# Mutating a minibinder against 5-formyltetrahydrofolate cyclo-ligase

A phenylalanine set in a glycine-rich loop is the landmark of this site on 5-formyltetrahydrofolate cyclo-ligase from Tissierellia. The rest of the site is also largely loops, mixing aromatic and charged side chains, and the binder is a helical protein of 64 residues. Every structure here is predicted, and every statement about binding is inferred from those models, not measured.

Target: MDKKFLRKEIQEKLKKISTEDRKNFEEILYKKLFENENFKNARCIALTIPFGTEINTYPIIEKLLEEGKIICAPICEKETRKMLFYKISSLDELVEGHYGIKTPPEIEENIIEKENIDLILVPGVGFDKDNYRIGFGGGYYDRYLKDFKGHTIALAFKEQIIEKVPTNEFDLPVELVITN

Starting binder: SRTPEEQEALMKEALKIAAKEYGVSEDDRDFQYELSEDQLKDLDLTLPQLVKAYDVIVRIFLAR

Predicted complex (target, then binder):
């Protein structure tokens, strides 16, 4: 199965979810996430700032900031071709670029090293029952996760669960996929 | 002015060029980002301008 076809099929399904249903599905995911012991015990959590059809992580970010936890989000860097995770201290500091896409300020002193991240909320377009994911390509997360020692959790709507993700020897499964 | 087909081709080329700066080679055909309707409204931009505008898309979605 072609990953391009799978991504398109899943994204079309996600666009059909009504605003009310999406909100209800997200509340189920937040509850399950907040009950997870590894999530509760994590002091430094990496996640993504949501865009488009992605699950809304703003309530998660707000909760973690209220609890005094450290949050970071990734940006790819041209010269090194690596993901760098930048600390987020408030939603007001996010930088809005083209197309309404928001990113953390790229302040070198705010880079969070991999060894200091306790848990990553791993993004994905789709997931299978063996917890393999379909991202947007390029392999950045798979390379980053190869030597990551913390916990990995993905949030997914049931529409994002497929029978099988095409995988190769470099693909890594997420430790836990939470669904609604 | 461009046809819709020419515009789509230009935008796809811009996305490939922007992604190449982050190490996505021409042989790596896995990177896929489908342009939104808002992104398609940039009909007057040149190829270099589109490449620059798409940098933020690449930076974010390669990390997904």
């Amino acid at each position: 199965m072609d990953k391009k076809f799978l991504r398109k099929e899943i994204q079309e399904k996600l666009k059909k979810i009504s605003t009310e249903d999406r909100k209800n599905f997200e509340e189920i995911l937040y509850k399950k996430l907040f009950e997870n012991e590894n999530f509760k015990n994590a002091r430094c959590i990496a996640l993504t700032i949501p865009f488009g059809t992605e699950i809304n992580t703003y309530p998660i970010i707000e909760k973690l900031l209220e609890e005094g936890k450290i949050i970071c989000a990734p940006i790819c860097e041209k010269e090194t071709r690596k993901m760098l995770f930048y600390k987020i201290s408030s939603l007001d500091e996010l930088v809005e670029g083209h197309y309404g896409i928001k990113t953390p300020p790229e302040i070198e002193e705010n880079i969070i090293e991999k060894e200091n991240i306790d848990l990553i909320l791993v993004p994905g377009v789709g997931f299978d029952k063996d917890n393999y994911r379909i991202g947007f390509g390029g392999g950045y997360y798979d390379r980053y996760l190869k030597d990551f020692k913390g916990h990995t959790i993905a949030l997914a709507f049931k529409e994002q669960i497929i029978e099988k993700v095409p995988t190769n020897e470099f693909d890594l499964p997420v430790e836990l996929v939470i669904t609604n | 002015s461009r046809t819709p087909e020419e515009q789509e081709a230009l935008m796809k080329e811009a996305l490939k060029i922007a992604a190449k700066e982050y190490g996505v080679s021409e042989d790596d055909r896995d990177f896929q980002y489908e342009l939104s309707e808002d992104q398609l409204k940039d009909l007057d931009l040149t190829l270099p301008q589109l490449v620059k505008a798409y940098d933020v898309i690449v930076r974010i979605f390669l990390a997904r």

Each trial mutates the parent, meaning the best binder so far.

## Trial 1: Tyr33→Phe and Ala63→Lys

Carrying Tyr33→Phe and Ala63→Lys, the binder is predicted to bind far more weakly than the parent. Tyr33 originally rests against the target's Phe136, and Ala63 against its Pro74 and Met83. The variant cannot be placed reliably. A long, charged lysine may fit that nonpolar spot poorly, though neither mutation is tested alone.

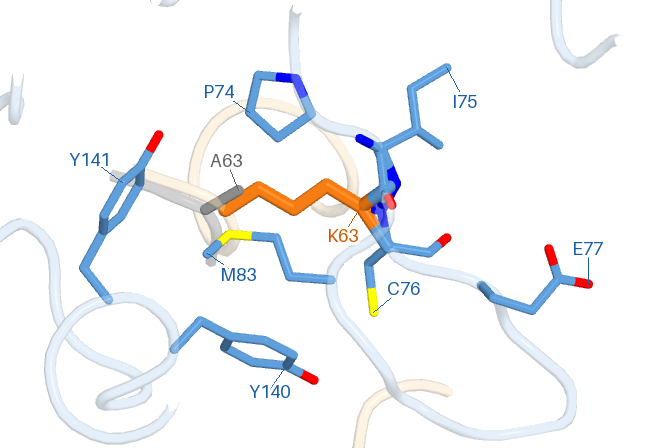
Ala63→Lys, with the old side chain gray, the new one orange, and target residues including Pro74 and Met83 blue. Dashes in these pictures mark polar contacts in a single prediction; the text follows the consensus of the predictions, so the two can differ.

## Trial 2: Leu35→Glu

Leu35→Glu lowers predicted affinity relative to the parent. Leu35, on helix 2, has no consistent target partner, and the variant's placement is uncertain, so contacts do not explain the loss.

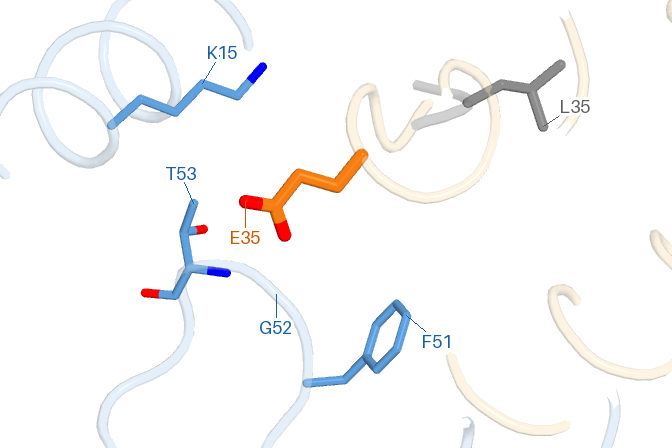
Leu35→Glu laid onto the parent's pose, near target Lys15, Phe51 and Thr53.

## Trial 3: Arg59→Asp

With Arg59→Asp, the binder likely ranks far below the parent. From helix 3, Arg59 touches target Ile75, hydrogen-bonds to the Cys76 backbone and forms a salt bridge with Glu106. The variant finds no convincing binding mode, plausibly because aspartate is too short for the side-chain bonds and repels Glu106.

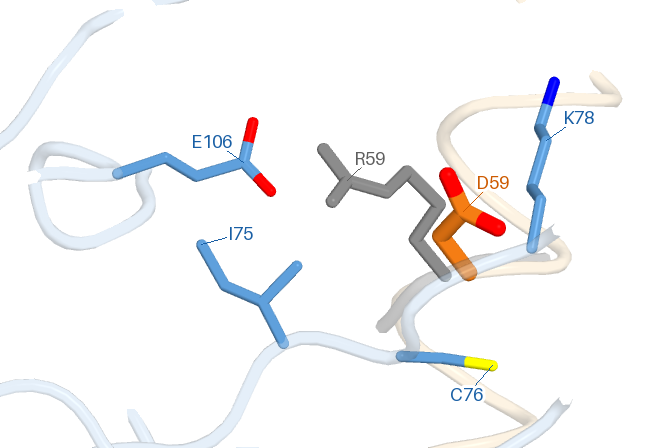
Arg59→Asp with target Ile75, Cys76, Lys78 and Glu106.

## Trial 4: Glu21→His and Tyr22→Phe

Carrying Glu21→His and Tyr22→Phe on helix 1, the binder forms a weaker modelled interaction than the parent. Both positions still touch target Lys78, but Glu21's salt bridge to it disappears, as does Tyr22's backbone hydrogen bond to target Tyr140. Either polar loss could matter.

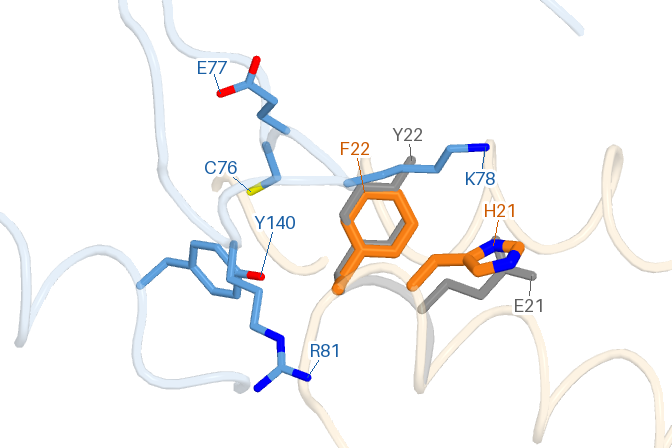
Glu21→His and Tyr22→Phe near target Cys76, Glu77, Lys78 and Tyr140.

## Trial 5: Glu37→Lys

Glu37→Lys raises predicted affinity greatly, and the variant becomes the parent. Neither side chain at this helix 2 position holds a target contact, so there is no direct explanation. Elsewhere, binder Asp27 gains a salt bridge with target Lys4, and binder Tyr22 trades target Glu77 and Tyr140 for Arg81. The charge reversal may change how the binder settles.

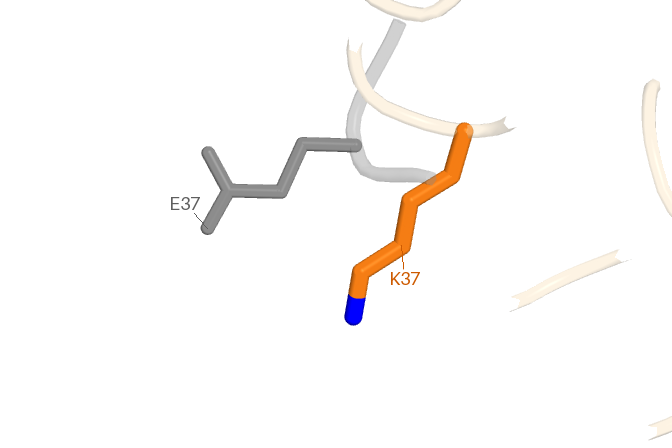
Glu37→Lys, with no target residue close enough to draw.

## Trial 6: Phe31→Asp and Arg64→Ser

With Phe31→Asp and Arg64→Ser, the binder likely ranks below the parent. Position 31 gives up target Val125 and Phe136 but gains a salt bridge to Arg7. The C-terminal Arg64 lies against target Thr48, Pro123 and Phe136, pairs with Glu54 and bonds to the Ile49 backbone, whereas serine keeps only Phe136. The new ion pair apparently cannot cover the combined losses.

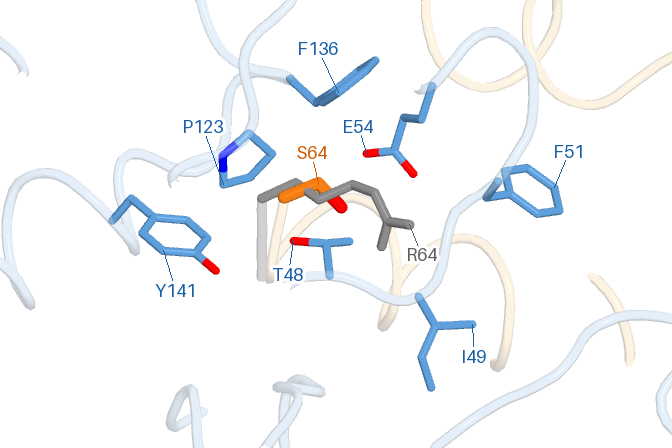
Arg64→Ser among target Thr48, Ile49, Glu54, Pro123 and Phe136.

## Trial 7: Leu62→Tyr and Arg64→Tyr

Carrying Leu62→Tyr and Arg64→Tyr, the binder is expected to bind far more weakly than the parent. Tyr62 keeps leucine's contacts with target Cys76 and Tyr140 and adds Gly138. Tyr64 retains arginine's neighbours and the bond to target Ile49, but cannot form the salt bridge with Glu54. Lost charge, added bulk or both may be responsible.

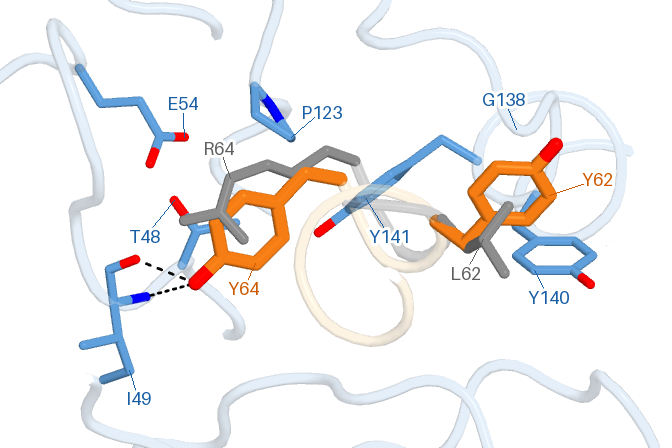
Leu62→Tyr and Arg64→Tyr with target Ile49, Glu54, Gly138 and Tyr140.

## Trial 8: Ile60→Met

Ile60→Met leaves predicted affinity about level, and the parent stays. Methionine keeps contact with target Ile75 and exchanges Phe51 for Thr103, suggesting that another sizeable nonpolar side chain can serve here.

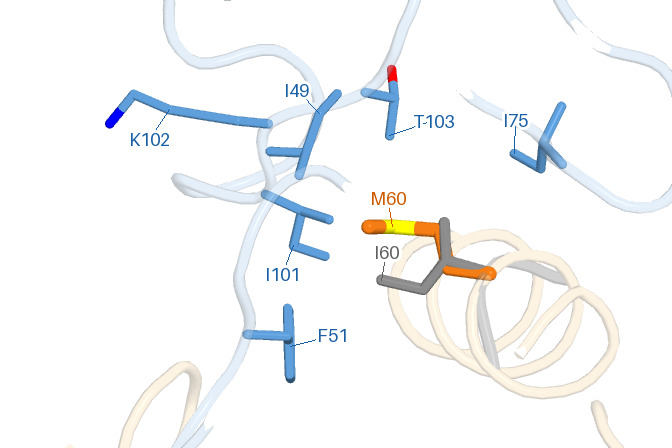
Ile60→Met near target Phe51, Ile75 and Thr103.

## Trial 9: Leu35→Glu and Lys52→Tyr

With Leu35→Glu and Lys52→Tyr, the binder likely ranks above the parent, and both mutations are carried forward. Leu35 by now touches target Gln11 and Phe136; glutamate instead hydrogen-bonds to Gln11 and to both the side chain and backbone of Thr53. On helix 3, Lys52 has no lasting partner, while tyrosine lies against target His98 and Tyr99 and hydrogen-bonds to His98.

Leu35→Glu alone hurts the starting design, so its effect may depend on Lys37 or on position 52. The credit cannot be divided here.

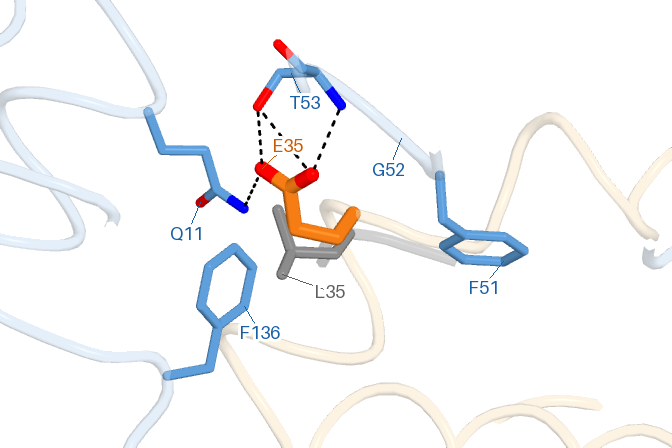
Leu35→Glu with target Gln11, Thr53 and Phe136.

## Trial 10: Ala63→Tyr

Carrying Ala63→Tyr, the binder forms a weaker predicted interaction than the parent. Alanine nestles against target Pro74, Ile75 and Met83. Tyrosine keeps Met83 but otherwise reaches to Cys76, Arg81 and Tyr140, and binder Arg59 loses its backbone-to-backbone bond with target Cys76. The ring seems to disturb a close fit.

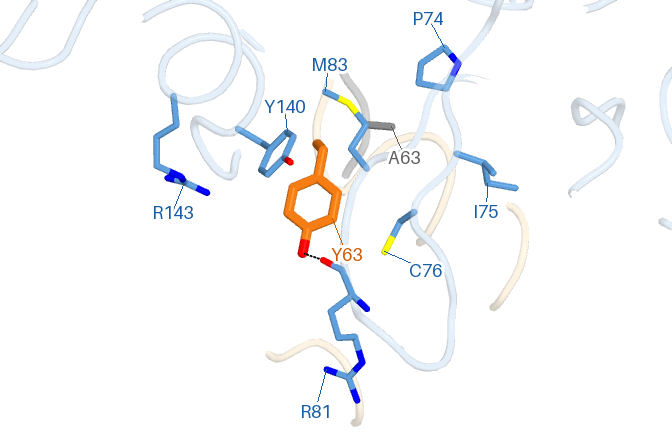
Ala63→Tyr among target Pro74, Ile75, Arg81 and Met83.

## Trial 11: Ile60→Ser

Ile60→Ser sharply lowers computed affinity. Isoleucine sits against target Phe51 and Thr103, whereas serine only grazes Ile75 and Thr103. Hydrogen bonds from binder helix 2 also vanish, so removing this nonpolar bulk may loosen the wider interface.

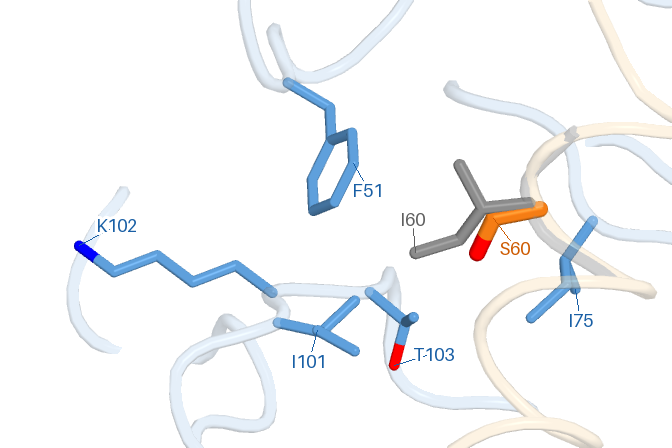
Ile60→Ser near target Phe51, Ile75 and Thr103.

## Trial 12: Tyr52→Glu

With Tyr52→Glu, the binder likely ranks alongside the parent, which keeps Tyr52. Glutamate loses target His98 but still touches Tyr99 and now hydrogen-bonds to it. An aromatic ring therefore seems optional here.

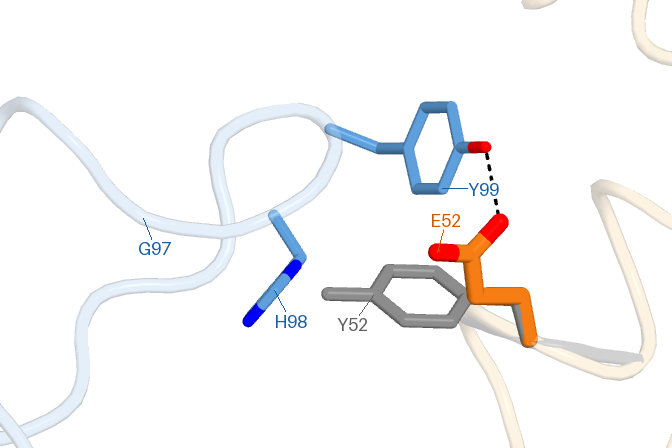
Tyr52→Glu beside target Gly97, His98 and Tyr99.

## Trial 13: Glu34→Arg and Asp55→Thr

Carrying Glu34→Arg and Asp55→Thr, the binder roughly matches the parent in predicted strength, and neither is kept. The salt bridges from Glu34 to target Lys15 and from Asp55 to target Lys78 go, while Arg34 reaches target Lys8 and hydrogen-bonds to Gln11. Those bridges may contribute little, or the gains may offset them.

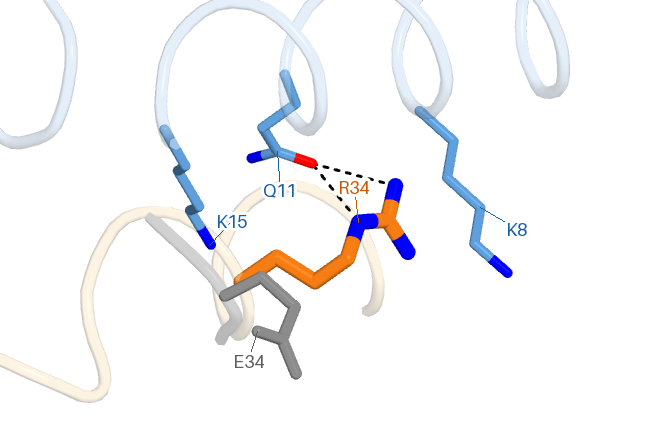
Glu34→Arg with target Lys8, Gln11 and Lys15.

## Trial 14: Gln49→Glu

Gln49→Glu leaves modelled affinity about unchanged, so the parent stays. Both side chains lean on target Tyr99, a contact that apparently tolerates the added charge.

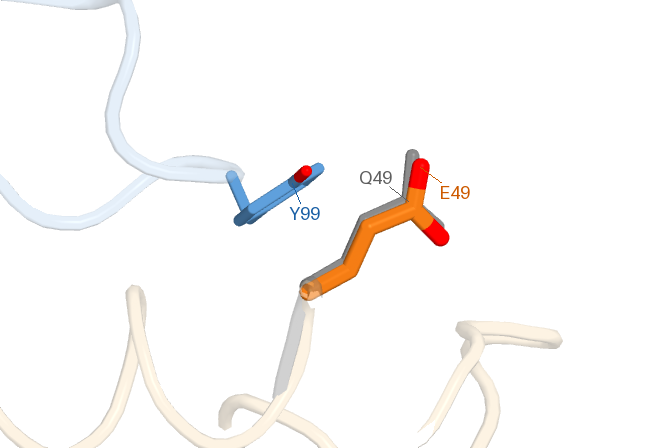
Gln49→Glu beside target Tyr99.

## Trial 15: Val56→Asn

With Val56→Asn, the binder likely ranks below the parent. Valine rests on target His98, while asparagine merely brushes Ile101. Binder Tyr52 and Ile60 also lose target Tyr99 and Phe51, respectively. A polar amide may seat this face of helix 3 less well.

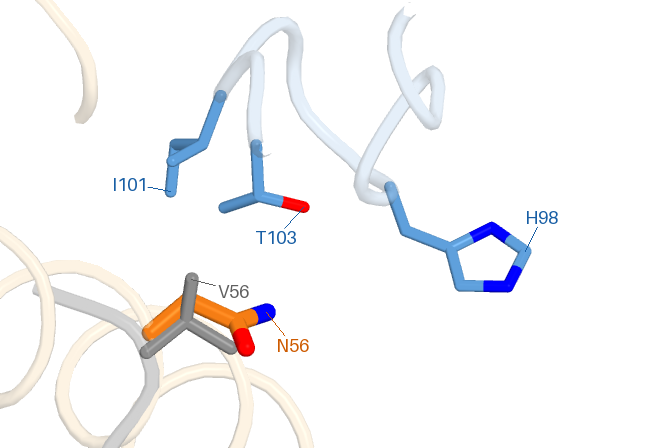
Val56→Asn near target His98, Ile101 and Thr103.

## Trial 16: Val56→Ala and Ile60→Thr

Carrying Val56→Ala and Ile60→Thr, the binder is predicted to bind more weakly than the parent. Alanine still reaches target His98, but threonine exchanges target Phe51 and Thr103 for Ile75. Binder Gln39 also loses its bonds to the target backbone at Tyr99 and Gly100. This fits a need for nonpolar bulk at position 60, although Ala56 may contribute.

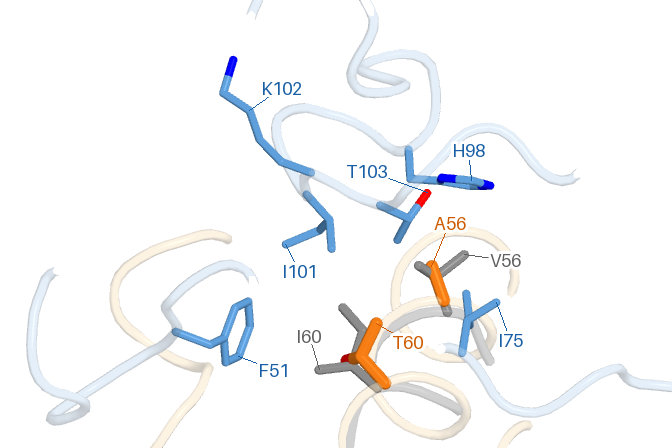
Val56→Ala and Ile60→Thr with target Phe51, Ile75, His98 and Thr103.

## Trial 17: Asp55→Asn and Phe61→Arg

Asp55→Asn with Phe61→Arg decreases predicted affinity. Position 55 loses its salt bridge to target Lys78. Arg61 stays against target Phe51 and Phe136 and even gains a bridge to Glu54. Because trial 13 tolerates losing Asp55, replacing a ring among aromatic neighbours is the likelier cause, though it is not isolated.

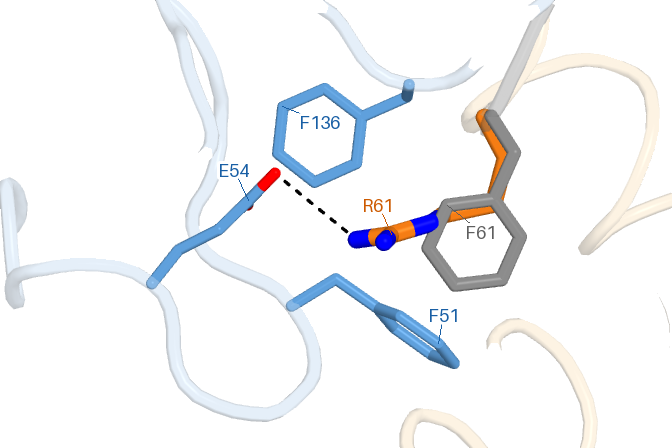
Phe61→Arg among target Phe51, Glu54 and Phe136.

## Trial 18: Arg59→Leu and Phe61→Asn

With Arg59→Leu and Phe61→Asn, the binder likely ranks below the parent. Leucine still touches target Cys76 and Lys78 but lacks the hydrogen bonds to Cys76 and the bridge to Glu106. Asn61 loses target Phe51 and scarcely reaches Phe136. Either loss could account for the drop.

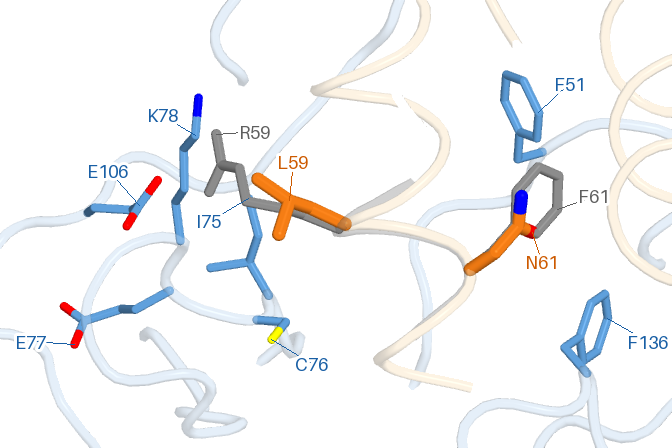
Arg59→Leu and Phe61→Asn with target Phe51, Cys76, Glu106 and Phe136.

## The final design: Leu35→Glu, Glu37→Lys and Lys52→Tyr

The best design comes from trial 9. Its interface is confidently modelled, and it is predicted to bind far better than the start.

Final binder: SRTPEEQEALMKEALKIAAKEYGVSEDDRDFQYEESKDQLKDLDLTLPQLVYAYDVIVRIFLAR

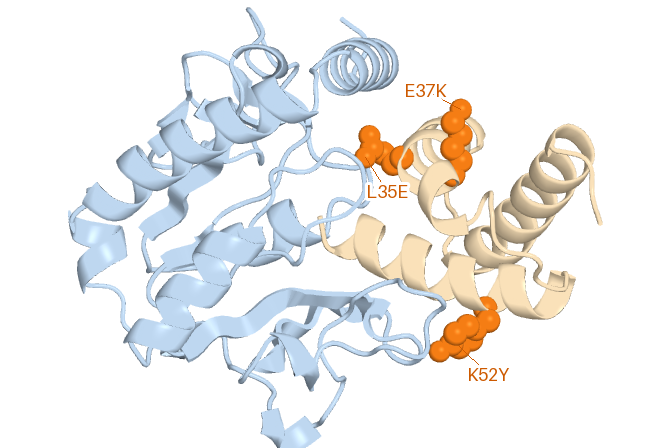
The final complex, with the target pale blue, the binder pale orange and side chains that differ from the start as orange spheres.

## What this target wants

The predictions favor an interface carried by binder helix 3 and the C-terminus. They prefer arginine at 59, reaching target Cys76 and Glu106, and probably at 64, pairing with target Glu54. Between these, they favor a sizeable nonpolar residue at 60 (isoleucine or methionine), phenylalanine at 61 against target Phe51 and Phe136, and a small alanine at 63. Valine suits position 56. The evidence for 61 and 64 comes only from paired mutations.

On helix 2, the models favor lysine over glutamate at 37, for reasons the contacts leave open. Glu35, bonding to target Gln11 and Thr53, appears in a better design only alongside changes at 37 and 52. Positions 34, 49, 52 and 55 look more forgiving.

The predictions argue against an acid at 59, small polar residues at 56 or 60, and bulk at 63. They also caution against giving up aromatic contact with target Phe51 and Phe136, even for a new salt bridge.